The binder covered a patch of strands and loops on an Agenet domain-containing protein, where aromatic and aliphatic side chains lay among glutamines, arginines and exposed backbone groups.

Target sequence (possibly a single domain): MHAPQEQPGPAEHTDATAWSPPEEETRPVFQPVEVRFEDGRWAVGRINAWWQAEDGRLWCRLRVMGDGSEARWLPYDPERVSLLPSHGL

Starting binder, a nanobody: QVQLVESGGGLVQSGDSLRLSCTASGRTSSILRYGWYRQAPGKRRELVADIWYDGSTNYADSVKGRFTISRDNTKDTVYLQMNSLKPEDTAVYYCNALDIVTQLDYWGKGTQVTVSS

Folding the sequences together gives this model.
């Protein structure tokens, strides 16, 4: 029997959390990206902030276009999220 | 995998300007952010300015309006234009680059800036 409500809070699950880093440590940007999903689909998205944790790991505030979701803080995964050129608009 | 070389430091008088340069070599296409940090004797290293892949910049409050960070991607070079220098700006200035693929920071050896009153 699984009892998922017995686990500690959602801070250990990035997909389920509304966690945010300290605002004063974040760096706002306008970075277009391509997002590749595990099922082989891809979408255009935007990173609107970066945060580097104390251990050096990068987190990004990512919005995926076309699915109605709000921007969320996620660990940056270079295998799934690729930077696109932002110049020439 | 990335090497950084600073130049342009020196001894100047209060009110003068200097331009620091940092040239990157090696695998430079995956650098997400360049930064300038400084460390005065007996103090912790502090961020002065950084510039991100999309061109966004950030400055320490103590240098806003006086310092400008910029980059030239055709030369793999980042600059720090330092105007209206004060004795409090005296420090070793270090170039930093954050590689998005490895998520590691790389550091130069630093260049001394000394501002006399």
């Amino acid at each position: 029997m699984h009892a998922p409500q017995e686990q500690p809070g959602p801070a250990e699950h990035t997909d389920a959390t509304a966690w945010s880093p300290p605002e004063e440590e974040t760096r706002p940007v306008f970075q277009p990206v391509e997002v590749r999903f595990e099922d082989g689909r891809w979408a255009v998205g935007r990173i609107n902030a970066w945060w580097q944790a104390e251990d050096g790991r990068l987190w990004c505030r990512l919005r995926v276009m076309g699915d109605g979701s709000e921007a969320r803080w996620l660990p940056y995964d270079p295998e799934r999220v690729s930077l696109l050129p932002s110049h020439g608009l | 995998q990335v090497q950084l070389v600073e130049s342009g430091g020196g001894l100047v008088q209060s009110g003068d300007s200097l331009r620091l340069s940092c040239t990157a070599s090696g695998r430079t296409s995956s650098i997400l952010r360049y930064g300038w940090y400084r460390q005065a004797p007996g103090k912790r290293r502090e961020l002065v300015a950084d510039i991100w892949y999309d061109g966004s910049t950030n400055y320490a409050d103590s240098v806003k309006g006086r310092f400008t960070i910029s980059r030239d991607n055709t030369k793999d070079t980042v600059y720090l234009q330092m105007n209206s220098l004060k004795p409090e700006d005296t420090a070793v200035y270090y170039c930093n680059a954050l590689d998005i693929v490895t998520q590691l920071d790389y550091w130069g050896k630093g260049t001394q800036v000394t501002v006399s009153s």

All structures and effects on binding here were computed, so they are plausible estimates rather than measurements. Numbering is sequential along each chain, not by an antibody scheme, and CDR1 to CDR3 are the nanobody's binding loops. Each trial was built on and compared with the template, the best design up to that point.

## Trial 1: D54L

Binder D54, in CDR2, lay against target V29 and F30 and hydrogen-bonded to the F30 backbone. Leucine there was predicted to weaken binding greatly. No reliable binding pose emerged, perhaps because a hydrocarbon side chain cannot form that bond.

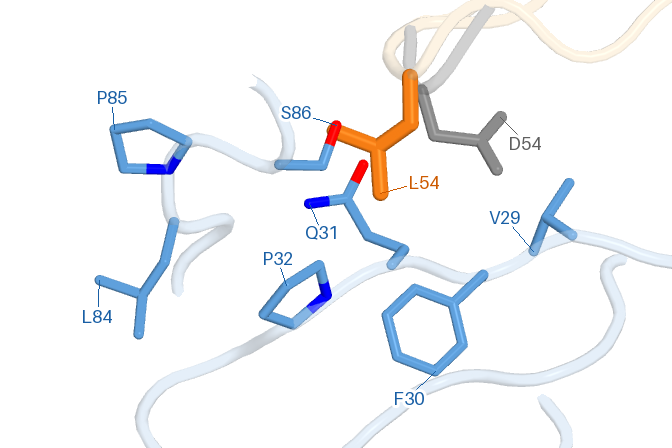
D54L overlaid on the template's pose near target V29 and F30, with the old side chain gray, the new one orange and target residues blue. Throughout, dashed lines are the polar contacts of just the one model drawn; a bond that most other predictions lack is treated as absent in the text.

## Trial 2: Y53F and S56T

In CDR2, Y53 rested on target Q31 and L83, and S56 on target V29. The two substitutions came out behind in the prediction. F53 kept its partners, but T56 only grazed target P28, V29 and F30, and binder N58 lost target R27. Looser packing along this target loop may have been the cost.

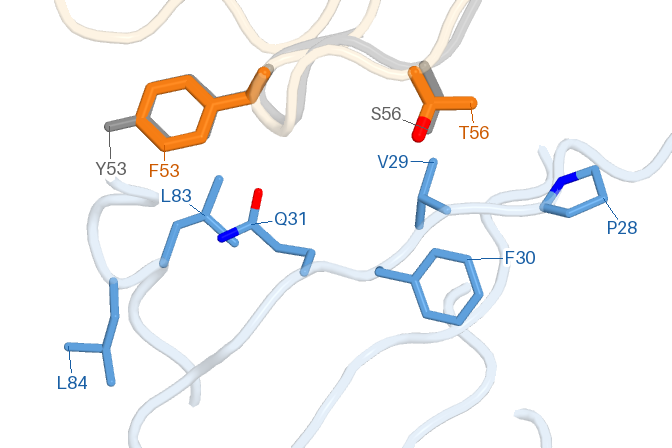
Y53F and S56T with target P28 to Q31 and L83.

## Trial 3: S56M and Q103F

S56 touched target V29, while Q103, in CDR3, lay on target L58 and hydrogen-bonded to the backbones of target L58 and Y76. The variant was far inferior by the score and could not be placed with confidence. Phenylalanine cannot make glutamine's bonds, a likely cause, though methionine's length may also have mattered.

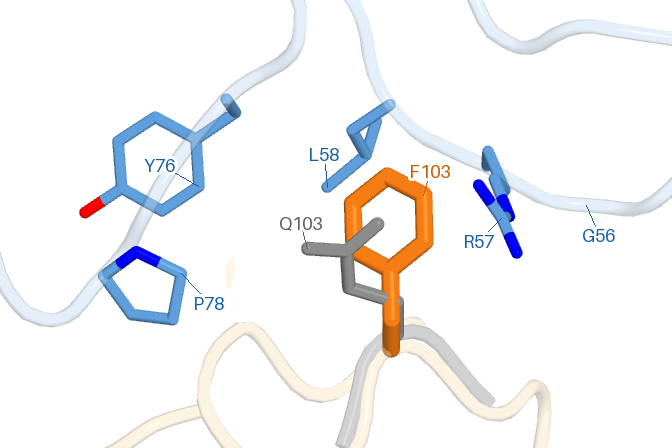
Q103F overlaid on the template's pose near target L58 and Y76.

## Trial 4: L32F and R33I

In CDR1, L32 sat against target W50 and L58, and R33 brushed target Q52. Replacing both left the design far behind in the prediction, with an uncertain pose. Crowding by the ring or loss of the charge could have been responsible.

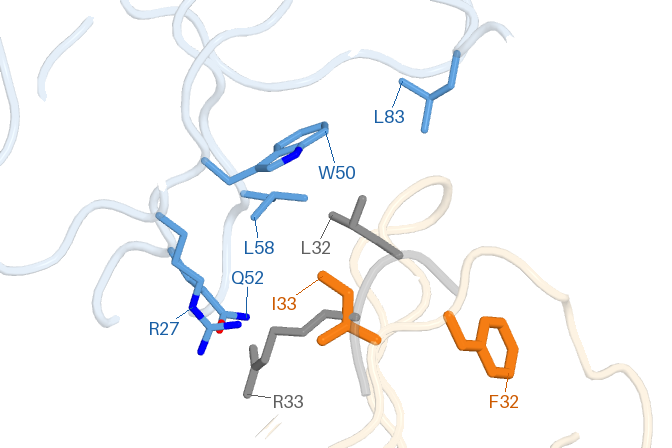
L32F and R33I with target W50, Q52 and L58.

## Trial 5: Y53L and S56L

Leucines replaced Y53, which met target Q31 and L83, and S56, which met target V29. Predicted binding weakened sharply, and no dependable complex formed. Branched side chains may have fitted poorly where a flat ring and a small polar group had been.

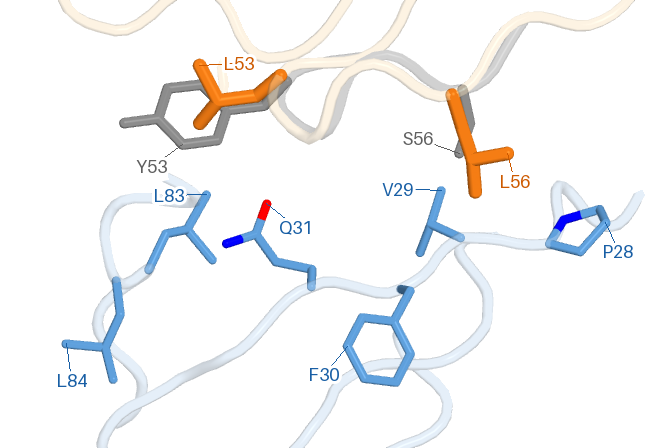
Y53L and S56L with target V29, Q31 and L83.

## Trial 6: D54W and L98M

D54 held the backbone of target F30, and L98, in CDR3, contacted target Q52 and L58. By the score, this pair was much inferior, and its placement was unresolved. As in trial 1, position 54 lost its hydrogen-bond acceptor, a plausible cause, although L98M was not tested separately.

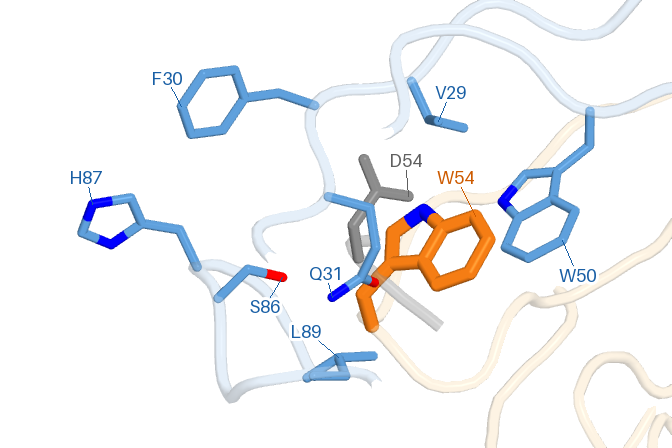
D54W with target V29, F30, Q31 and S86.

## Trial 7: D54E and D105N

D54 bonded to the target F30 backbone, and D105, in CDR3, to target Q52. These conservative substitutions came out ahead in the prediction and entered the template.

E54 kept its bond, reached target Q31 and bonded through its own backbone to target S86. N105 still bonded to target Q52, as the backbone of binder Q103 now did too. Binder L32, N58 and L98 lost their packing with target L58, R27 and Q52, respectively. The added hydrogen bonds may have outweighed those losses.

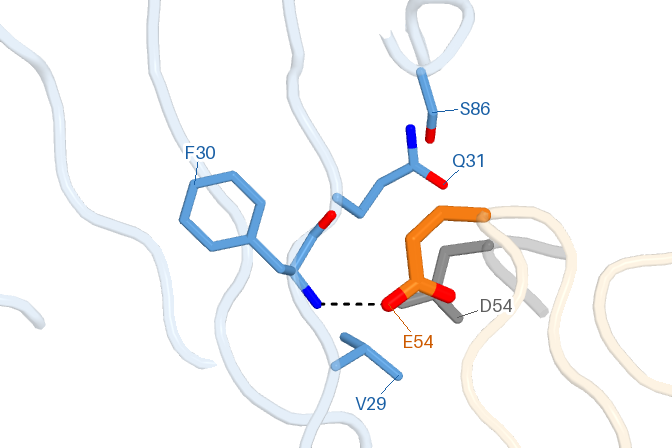
D54E with target V29, F30, Q31 and S86.

## Trial 8: W52V and L98Q

W52, in CDR2, spanned target R27, V29 and W50, whereas L98 now only skimmed target Q52 and L58. The substitutions were predicted to weaken binding severely, leaving no trustworthy pose. Valine was probably too small to cover the same surface, though a polar residue at 98 may have contributed.

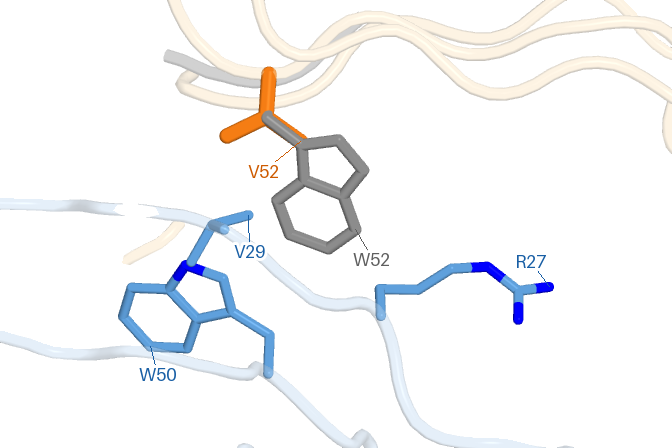
W52V overlaid on the template's pose near target R27, V29 and W50.

## Trial 9: E54D and N58K

E54 lay along target V29 to Q31, and N58, also in CDR2, scarcely reached target R27. The variant came out about level in the prediction and was not kept. D54 retained the bond to target F30 but not to S86, while K58 settled against target R27. These small changes may have cancelled out.

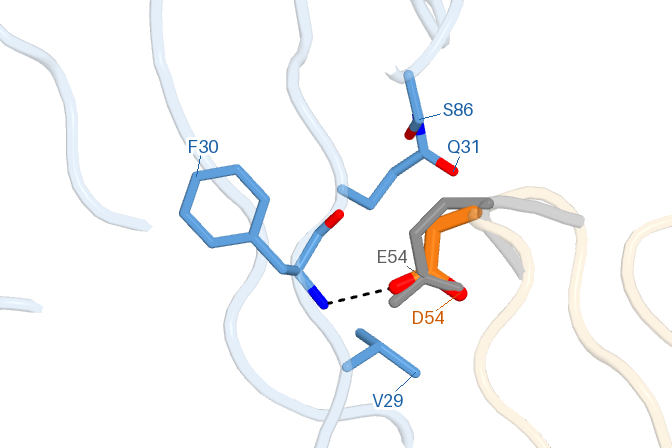
E54D with target V29, F30, Q31 and S86.

## Trial 10: Y53F

This substitution removed the hydroxyl from the ring resting on target Q31 and L83. Predicted binding was essentially unchanged, and the template kept tyrosine. F53 held both contacts, although binder E54 lost its bond to target S86. The ring apparently mattered more than the hydroxyl.

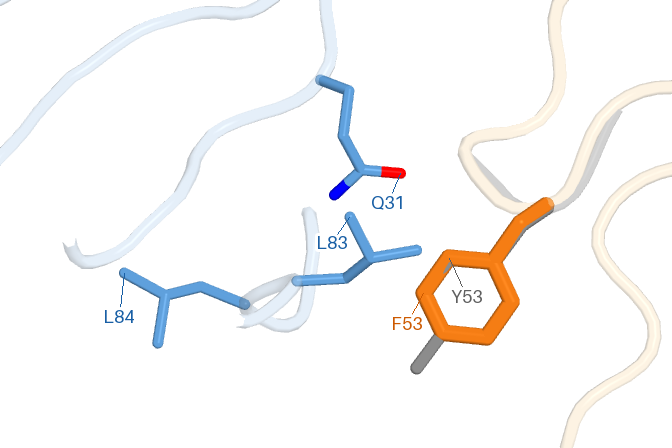
Y53F with target Q31, L83 and L84.

## Trial 11: Y53L and N105H

Y53 leaned on target Q31 and L83, and N105 bonded to target Q52. This design fell far behind in the prediction. H105 preserved the bond, but L53 hardly reached either partner, suggesting that the missing ring was the larger problem.

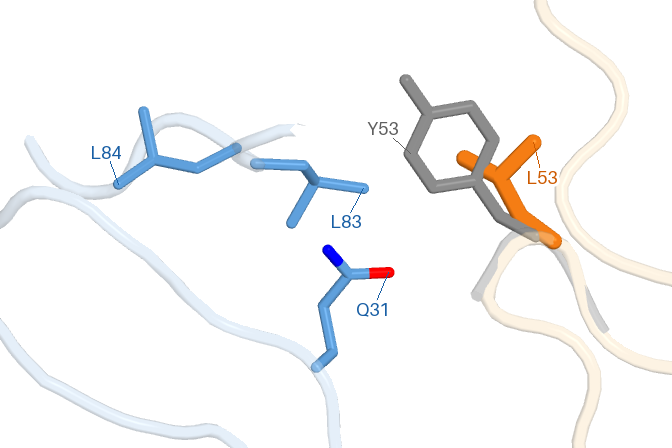
Y53L with target Q31, L83 and L84.

## Trial 12: Y53R and E54D

Arginine replaced the ring beside target Q31 and L83, and the acid bonded to target F30 was shortened. The result was far inferior by the score, with no settled pose. Since aspartate had been tolerated in trial 9, the flexible, charged arginine was the likelier cause.

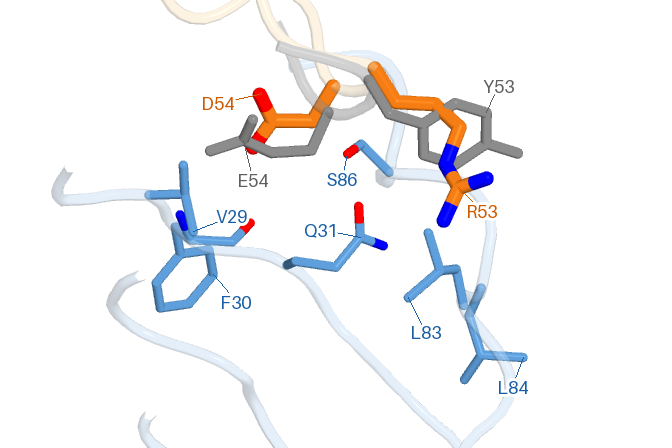
Y53R and E54D overlaid on the template's pose near target F30, Q31 and L83.

## Trial 13: L32Y and I100L

L32 touched target W50, and I100, in CDR3, touched target W50, Y76 and L83. The prediction put this variant far behind and gave it no reliable position. As in trial 4, a ring at 32 may have been too bulky, though altered branching at 100 could also have hurt.

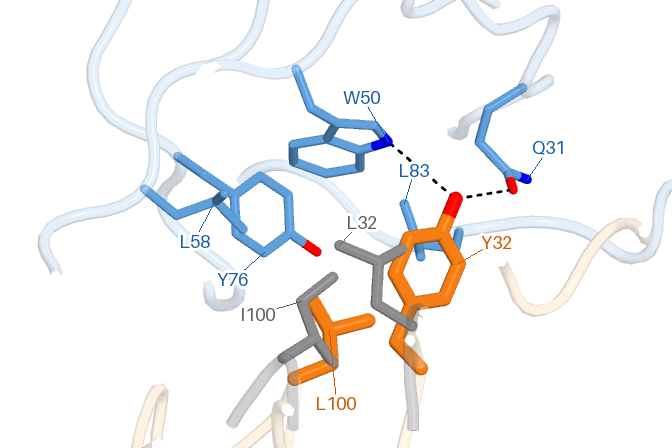
L32Y and I100L with target W50, Y76 and L83.

## Trial 14: S30N and S56T

S30, in CDR1, had no consistent target contact, and S56 lay against target V29. Together the substitutions were predicted to strengthen binding, and both were carried forward. N30 found no steady partner, T56 only brushed target P28 to F30, and binder D50 lost its salt bridge to target R27. The contacts did not explain the gain, and S56T had been part of a losing pair in trial 2.

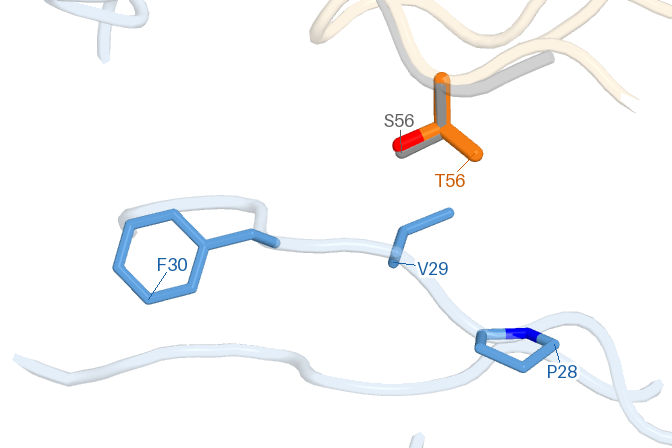
S56T with target P28, V29 and F30.

## Trial 15: I100R

I100 sat among target W50, Y76 and L83. Arginine there was superior by the score and joined the template. R100 gave up target W50 but stayed against Y76 and L83, adding a hydrogen bond to Y76. Its aliphatic stem probably preserved enough packing while its polar tip supplied the bond.

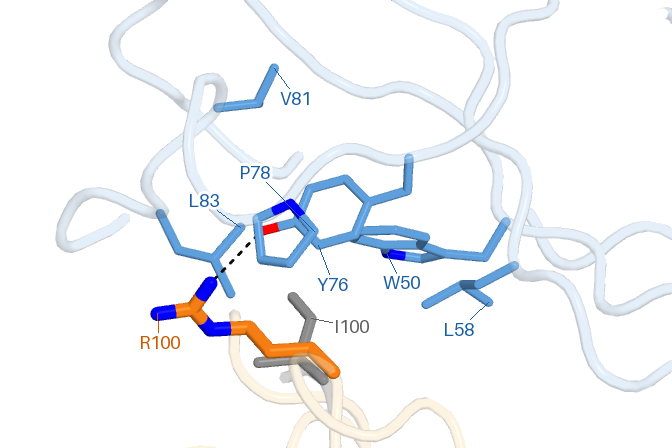
I100R with target W50, Y76 and L83.

## Trial 16: L32Y and L98I

L32 rested on target W50, and L98 lightly touched target Q52 and L58. A large weakening of binding was predicted, and the pose became uncertain. An aromatic residue at 32 had now fared badly with different partner substitutions, hinting at limited room beside target W50.

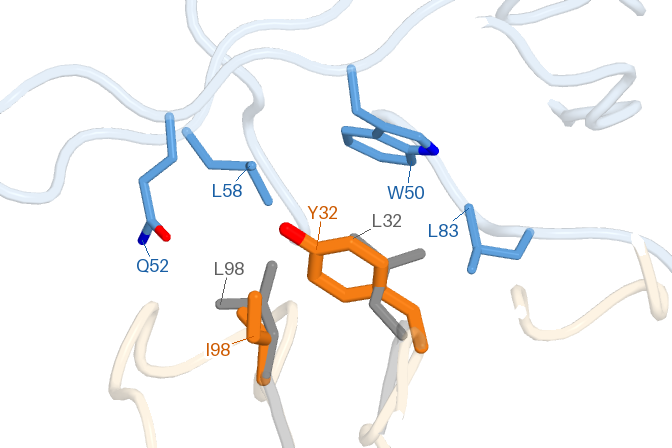
L32Y and L98I overlaid on the template's pose near target W50, Q52 and L58.

## Trial 17: E54D

E54, which lay along target V29 to Q31 and bonded to target F30 and S86, was shortened on its own. The variant roughly tied by the score, so the template stood. D54 kept those contacts and added bonds from its backbone to target Q31 and H87. Either acid seemed adequate, which indirectly suggested that D105N had contributed in trial 7.

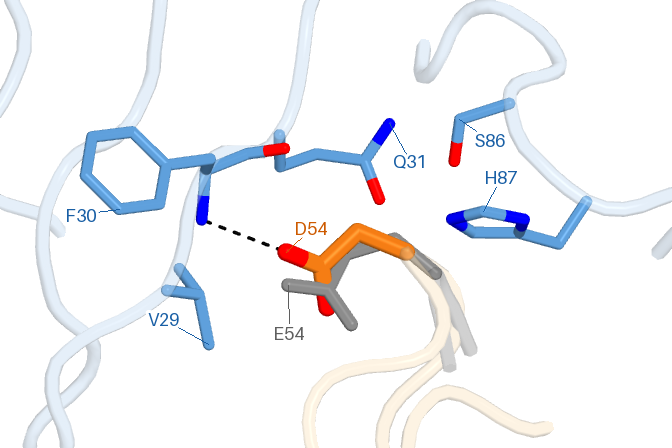
E54D with target F30, Q31, S86 and H87.

## Trial 18: W52I and Q103L

W52 covered target R27, V29 and W50, while Q103 bonded to target Q52, L58 and Y76. With aliphatic residues at both sites, the design came out far behind in the prediction and lacked a credible pose. Losing either the broad ring or the amide's bonds might have sufficed.

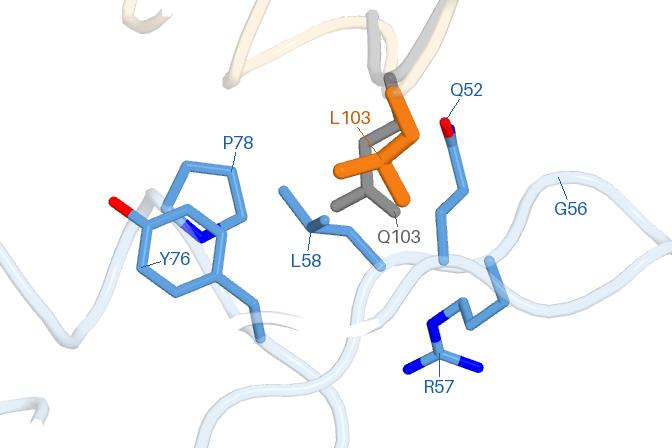
Q103L overlaid on the template's pose near target Q52, L58 and Y76.

## Trial 19: W52R and V101L

W52 lay across target R27, V29 and W50, and V101, in CDR3, grazed target P78. The pair was greatly inferior by the score, with no clear binding arrangement. Arginine may have packed poorly and repelled target R27, though an effect of V101L could not be excluded.

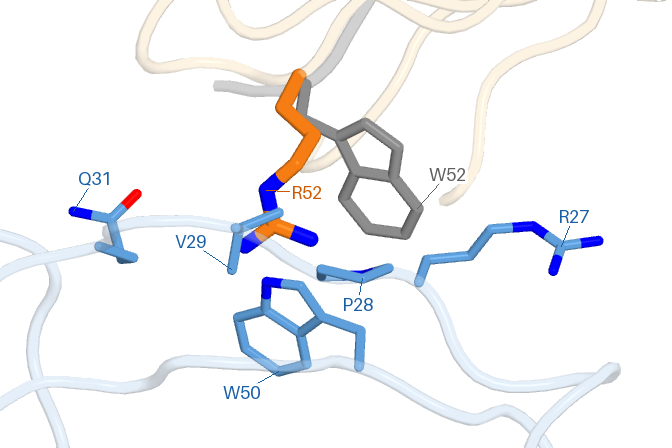
W52R overlaid on the template's pose near target R27, V29 and W50.

## The final design and the target's preferences

The best design came from trial 15 and carried S30N, D54E, S56T, I100R and D105N. It came out far ahead of the start in the prediction, with a confidently modelled interface.

Final sequence: QVQLVESGGGLVQSGDSLRLSCTASGRTSNILRYGWYRQAPGKRRELVADIWYEGTTNYADSVKGRFTISRDNTKDTVYLQMNSLKPEDTAVYYCNALDRVTQLNYWGKGTQVTVSS

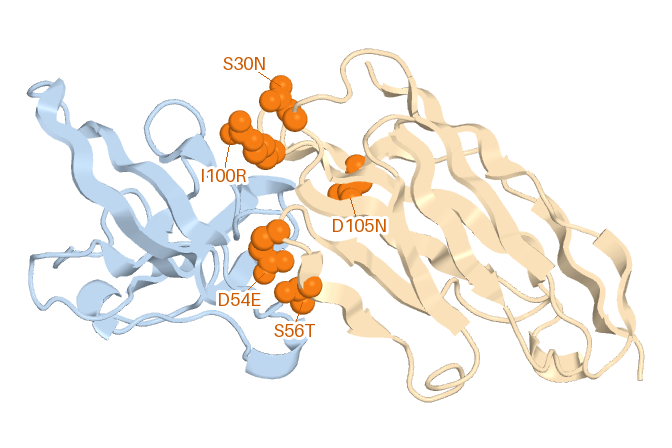
The whole final complex, with the target pale blue, the binder pale orange and side chains changed from the start as orange spheres.

The predictions favored close packing combined with hydrogen bonds to the target's backbone. In CDR2, that meant tryptophan at 52 over target R27, V29 and W50, tyrosine or phenylalanine at 53 against target Q31 and L83, and either acid at 54 for the target F30 backbone. In CDR3, it meant arginine at 100 for target Y76, glutamine at 103 for the target L58 and Y76 backbones, and a hydrogen-bonding residue such as asparagine at 105 for target Q52. In CDR1, leucine at 32 suited target W50.

The predictions disfavored rings at binder position 32, non-aromatic residues at 52 or 53, and hydrophobic residues at 54 or 103, although only at 54 did a single substitution isolate the penalty.